# Designing a nanobody against 3-methylmercaptopropionyl-CoA ligase

The site on this bacterial 3-methylmercaptopropionyl-CoA ligase poses a mixed chemical problem. Nonpolar strand residues lie beside charged side chains and alanine-rich loops, so a binder has to cover greasy surface while finding partners for the polar groups it buries. The structures here are modeled and the binding outcomes are estimates, none of them tested by experiment.

Target sequence: MIISGGENVYSAEVELALLKHPDIAMAAVVGAPDEKWGERVTALIVPKQGAALTEGEIQSHCRELLAGYKVPKTVLFEAALPLTPSGKVQKGPLRERLRHQ

Starting nanobody: QVQLQESGGGLVQAGGSLRLSCAASGSSVSNNIIGWYRQAPGKEREFVATIFILGSTKYADSVKGRFTISRDNAKNTVYLQMNSLKPEDTAVYYCAVVRNGYPETTSGVDYWGQGTQVTVSS

This is the structural model for those sequences.
């Protein structure tokens, strides 16, 4: 659960909305430290091969599916995300990297 | 605004190695997607390698296993270690800030460095 601007945001809900996009291969949603919001909803996106995605396109997609405060304020693109042996995204390393941003 | 300065190019024999540096100013390399591209004479600029904000990397197939992109946040510098160099690696090498998730084309490049020449002799 991410608390952004005093609102509860559940990463699984945002992740499901993101994965409805046909050009997204992987998505993870975490809270990043933010002076204004406490936590900033941050999406980490691995695009499918050949997909030229922008932050604005991802945010527009989310606005069609989610209440505004749940829309990622930041979208970061990555070539891969860290996985457990079972194939689940490891959010701990991602949160740690964002803490030092 | 990010400013990029490449260095480390030169003449090298086939099979040799070079390390290119991309020193950044005006912003942190850790806050930007940084890519390396190259342009051989008479050809368009082509993708070589990218390091993403959280450190994941992508490589062109032609350089996988031979080239390594890395980042030193303390020096605000991105490197391209080029091993097992071939004459076909001869090009001007550019570092660039990339603003989208598809670095394999140049359409997402926001800002280019000035370039450094790499020449690989047989």
């Amino acid at each position: 659960m991410i608390i952004s601007g005093g609102e509860n945001v559940y990463s699984a809900e945002v992740e499901l909305a993101l994965l409805k996009h046909p050009d997204i291969a992987m998505a993870a949603v975490v809270g990043a430290p933010d002076e204004k919001w406490g936590e900033r909803v941050t999406a980490l996106i691995v695009p499918k091969q050949g997909a030229a995605l922008t932050e604005g396109e991802i945010q527009s997609h989310c606005r069609e599916l989610l209440a505004g405060y749940k829309v990622p304020k930041t979208v970061l693109f990555e070539a891969a995300l860290p996985l457990t042996p079972s194939g689940k995204v490891q959010k701990g390393p991602l949160r740690e990297r964002l803490r030092h941003q | 605004q990010v400013q990029l300065q490449e260095s480390g190019g030169g003449l090298v024999q086939a099979g040799g190695s070079l390390r290119l540096s991309c020193a950044a100013s005006g912003s942190s390399v850790s806050n930007n997607i940084i890519g390396w591209y190259r342009q051989a004479p008479g050809k368009e600029r082509e993708f070589v390698a990218t390091i993403f904000i959280l450190g994941s990397t992508k490589y062109a197939d032609s350089v996988k296993g031979r080239f390594t992109i890395s980042r030193d946040n303390a020096k605000n510098t991105v490197y391209l270690q080029m091993n097992s160099l071939k004459p076909e690696d001869t090009a001007v090498y550019y570092c660039a800030v990339v603003r989208n998730g598809y670095p394999e084309t140049t359409s997402g490049v926001d800002y280019w460095g000035q370039g450094t020449q790499v020449t690989v002799s047989s």

Numbering is sequential along each chain and follows no antibody scheme. Every replacement is in the binder, and each variant is compared with the working design, the best so far.

## 1. N100E

The N100E variant is predicted to bind far worse. Binder N100, in CDR3, only grazes target L53, T54 and F77, yet with glutamate the model finds no reliable binding arrangement. A longer, charged side chain may fit poorly at this edge.

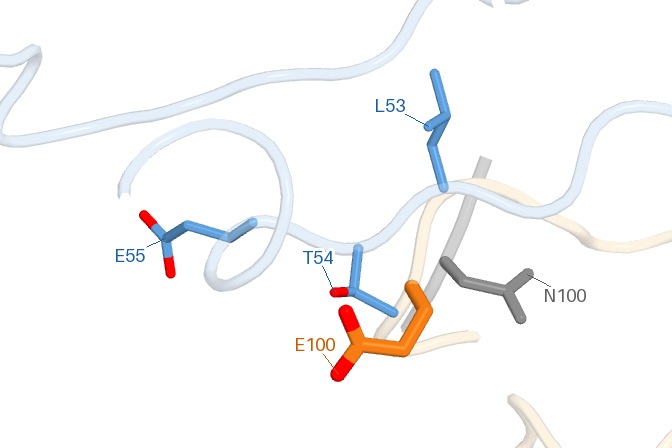
N100E beside target L53, T54 and E55, with the old side chain gray, the new one orange and target residues blue. In every panel, a dashed line is a polar contact in that particular model; the text counts only contacts that most of the models share.

## 2. F52V

Assuming the binder acquires F52V, the complex is expected to be much less stable. In CDR2, F52 rests against target F77, E78 and A79. Valine gives no dependable complex, plausibly because it is too short to cover that stretch.

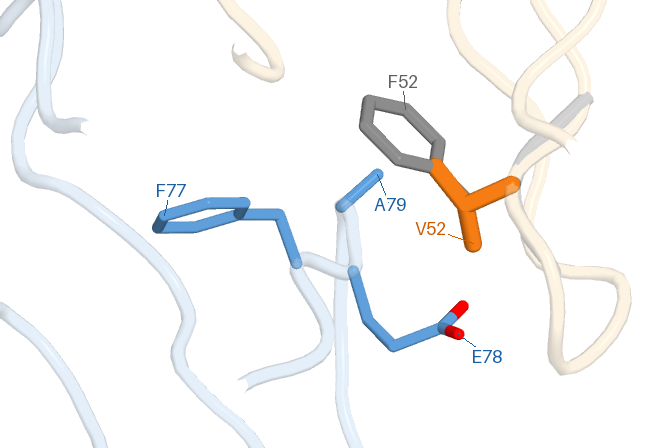
F52V laid onto the earlier design's pose, near target F77, E78 and A79.

## 3. Y102L

The predicted binding outlook for Y102L is negative. Leucine lies against the same target loop residues as the CDR3 tyrosine, G50, A51 and A52, so the contacts alone do not explain the loss. A flat ring may cover these small residues better than a branched chain.

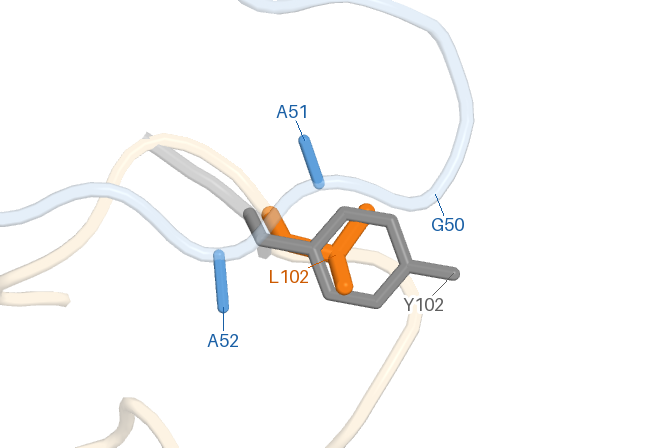
Y102L beside target G50, A51 and A52.

## 4. F52L

With F52L, modeled binding is far weaker. Leucine is nonpolar and longer than valine, but the placement on target F77, E78 and A79 still becomes uncertain. Hydrophobicity alone seems insufficient here.

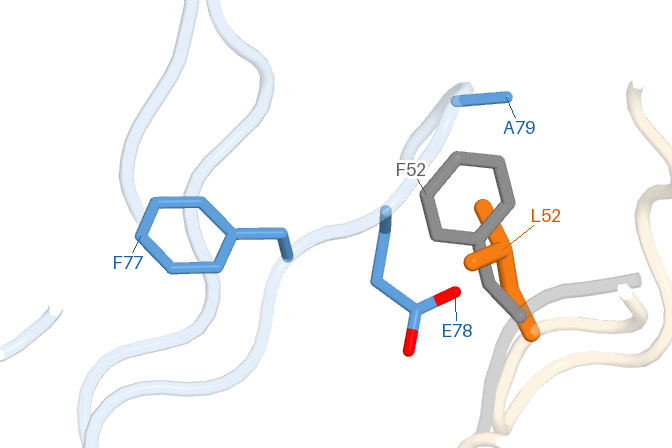
F52L near target F77, E78 and A79.

## 5. F52S

If the binder takes on F52S, the predicted complex is much less stable. Serine swaps the ring that covers target F77 through A79 for a small hydroxyl-bearing group, and no convincing arrangement emerges. The likely cost is lost packing surface.

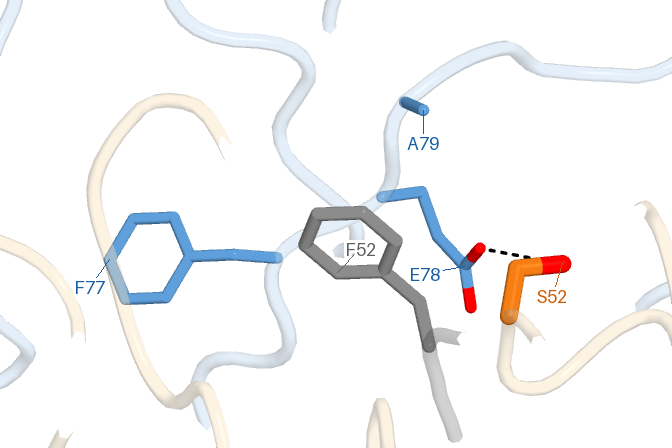
F52S near target F77, E78 and A79.

## 6. Y102R

For Y102R, the computed outlook is strongly negative. The model cannot place this variant with confidence. The target's G50, A51 and A52, which tyrosine covers, offer arginine no countercharge, which may be why it fares worse than leucine.

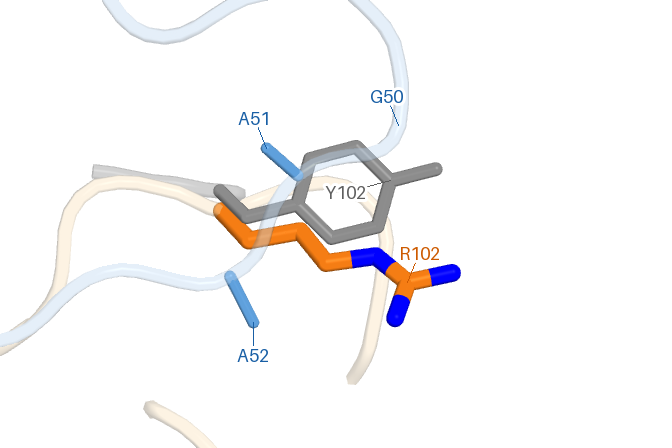
Y102R near target G50, A51 and A52.

## 7. N100F

The N100F variant is expected to bind far more weakly. A ring might seem suited to target L53 and F77, which asparagine brushes, but no reliable complex forms in the model. Glutamate and phenylalanine are both larger than asparagine, suggesting limited room.

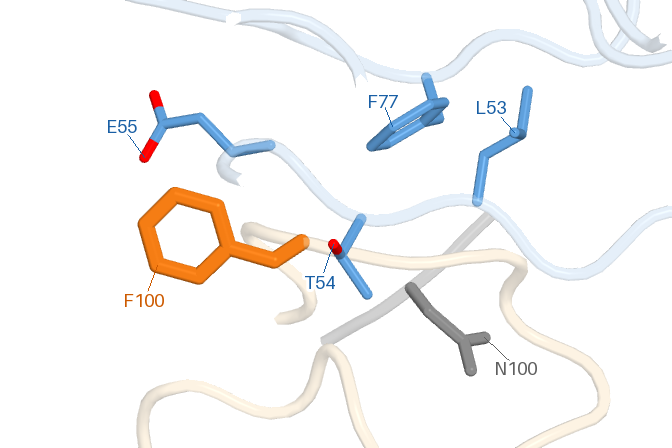
N100F near target L53, T54, E55 and F77.

## 8. G101A

Given G101A, the complex is predicted to be less stable. Alanine keeps this CDR3 position's main-chain hydrogen bond with the backbone of target L53 and adds packing on target P47 and F77. Those contacts do not explain the decline, though a methyl group may be an imperfect match beside exposed backbone.

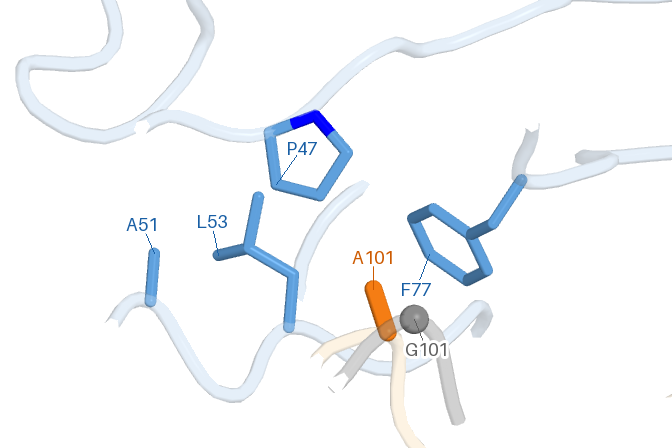
G101A among target P47, A51, L53 and F77.

## 9. T57I

The modeled outlook for T57I is positive, and it enters the working design. Both threonine and isoleucine make only marginal contact with target A79. Elsewhere, binder L54 gains packing on target L76, while binder G101 loses its backbone bond with target L53. The benefit is probably indirect, perhaps a shift in how CDR2 sits.

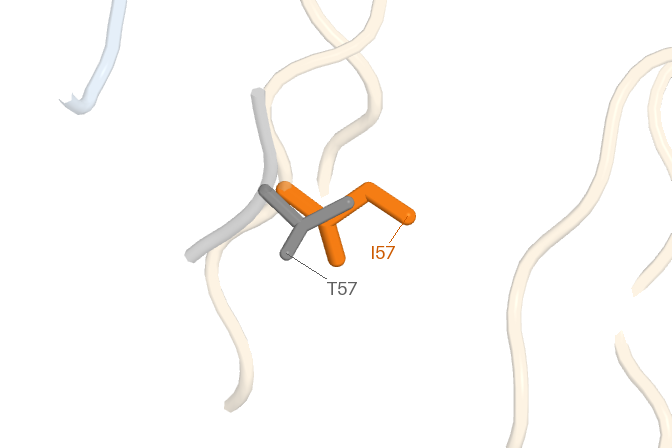
T57I, with no target residue close enough to be drawn.

## 10. F52K

F52K is predicted to weaken binding greatly. Lysine could in principle pair with target E78, but no trustworthy arrangement appears. A flexible, charged chain is apparently a poor substitute for a ring packed across target F77, E78 and A79.

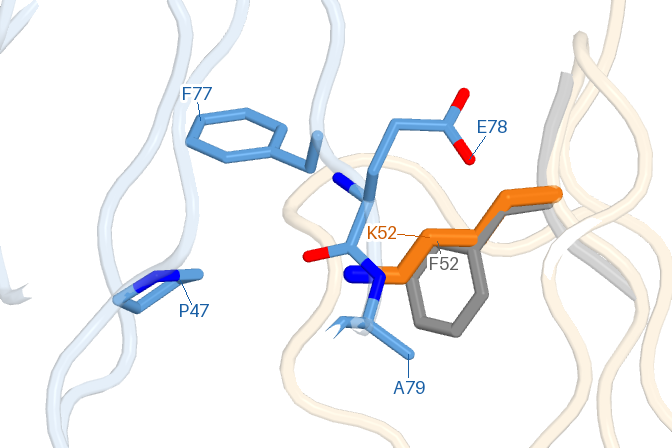
F52K laid onto the earlier design's pose, near target P47, F77, E78 and A79.

## 11. F52L

Should the binder acquire F52L alongside I57, the complex is again expected to be much less stable. The ring's packing on target F77 through A79 gives way to an uncertain placement, so I57 does not make leucine acceptable.

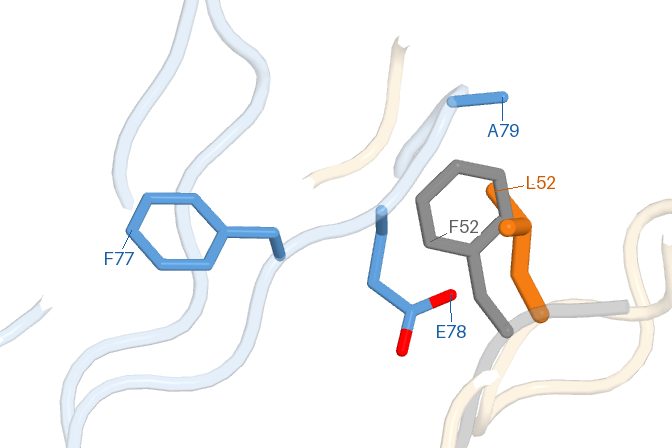
F52L beside target F77, E78 and A79.

## 12. S56V

The predicted outlook for S56V is strongly negative. In CDR2, S56 hydrogen-bonds to target E78 through both backbone and side chain, bonds to the backbone of target A79, and packs against that alanine. Valine yields no dependable complex, probably because it removes the hydroxyl and adds bulk in a tight polar spot.

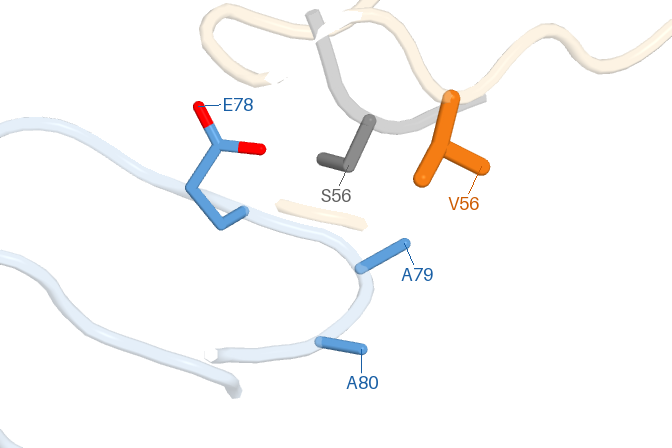
S56V near target E78, A79 and A80.

## 13. G55P

The G55P variant is predicted to bind better, and the working design now carries P55 and I57. Glycine skims target E78 and R97, and proline skims only E78. Around it, the backbones of binder S30 and I53 gain hydrogen bonds to target R97 and E78, respectively, and binder L54 trades packing on target L76 for L94. Proline restricts the backbone and may hold CDR2 in a shape that favors these bonds.

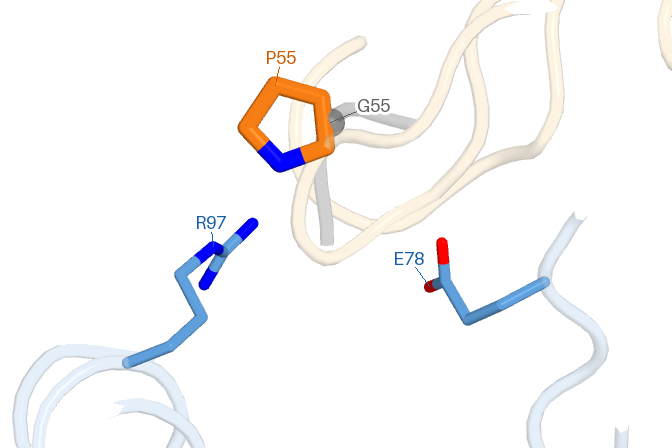
G55P beside target E78 and R97.

## 14. G101N

Assuming the binder acquires G101N, the modeled complex is far less stable. Glycine now sits in only light contact with target P47, L53 and F77, and asparagine leaves the placement uncertain. Its amide may be too bulky for the space between them.

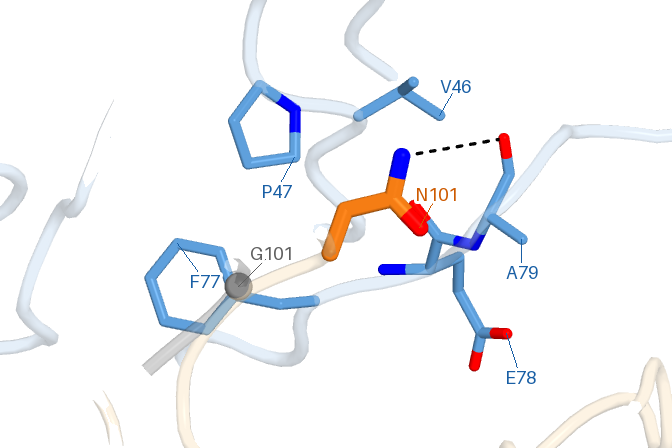
G101N near target V46, P47, F77, E78 and A79.

## 15. P55V

The computed binding outlook for P55V is negative, so proline stays. Valine makes more direct contact, packing on target E78, L94 and R97 and forming a backbone hydrogen bond to E78, while binder L54 gains target L98. However, the binder loses its backbone bonds from S30 to target R97 and from I53 to target E78 and R97. That network appears to be worth more than the added packing.

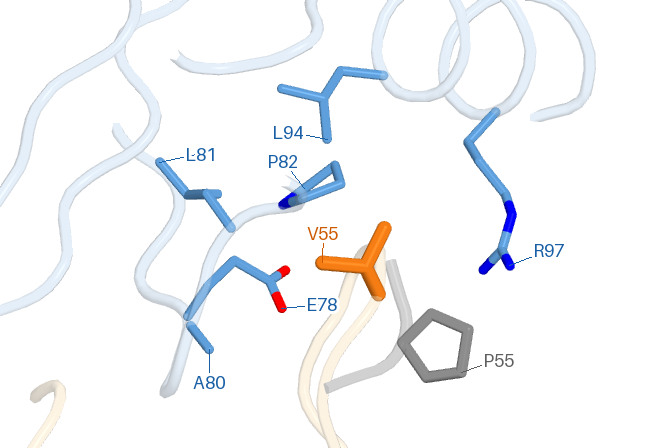
P55V among target E78, A80, L81, P82, L94 and R97.

## 16. G101S

With G101S, predicted binding improves, and the replacement is kept. Where glycine only grazes target P47, L53 and F77, serine packs on all three. Its hydroxyl bonds to the backbones of target A51 and L53, and the main-chain bond with L53 returns. Serine seems to combine a compact size, which asparagine lacks, with a hydrogen-bonding side chain, which alanine lacks, although alanine was tested in an earlier background.

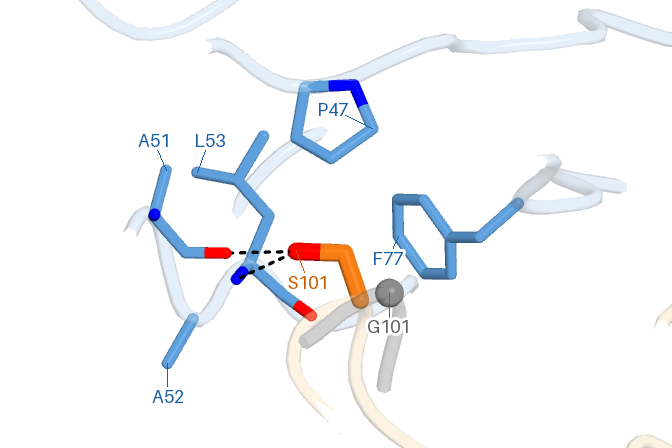
G101S among target P47, A51, A52, L53 and F77.

## What the predictions favor

The best design combines G55P, T57I and G101S. It is predicted to bind far better than the starting nanobody, with a confidently modeled interface.

Best design: QVQLQESGGGLVQAGGSLRLSCAASGSSVSNNIIGWYRQAPGKEREFVATIFILPSIKYADSVKGRFTISRDNAKNTVYLQMNSLKPEDTAVYYCAVVRNSYPETTSGVDYWGQGTQVTVSS

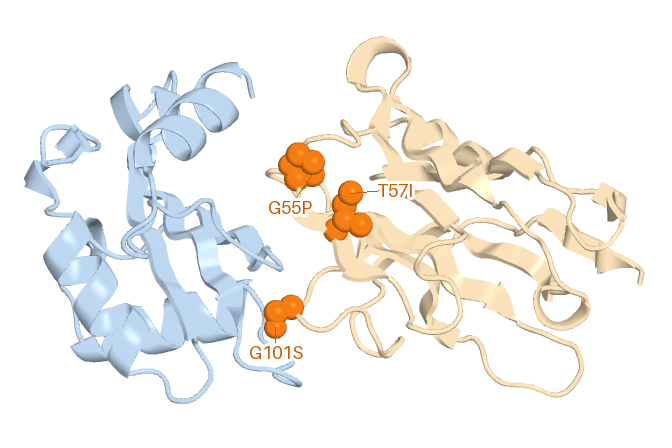
The whole final complex, with the target pale blue, the binder pale orange and the side chains that differ from the start as orange spheres.

In CDR2, the predictions favor phenylalanine at 52, lying across target F77 through A79, and serine at 56, bonding to target E78 and A79. Binder I53 and L54, neither of them varied, pack on target L76 and on L44 and L94, respectively, while their backbones bond to target E78 and R97. Proline at 55 and isoleucine at 57 appear to help indirectly.

In CDR3, the predictions favor asparagine at 100, a small hydroxyl at 101 to meet the target's loop backbone, and tyrosine at 102 over target G50 through A52.

They argue against nonaromatic side chains at binder positions 52 and 102, larger ones at 100, valine at 56, and alanine or asparagine at 101. They also argue against extra packing that costs backbone hydrogen bonds to target E78 and R97, as valine at binder position 55 does.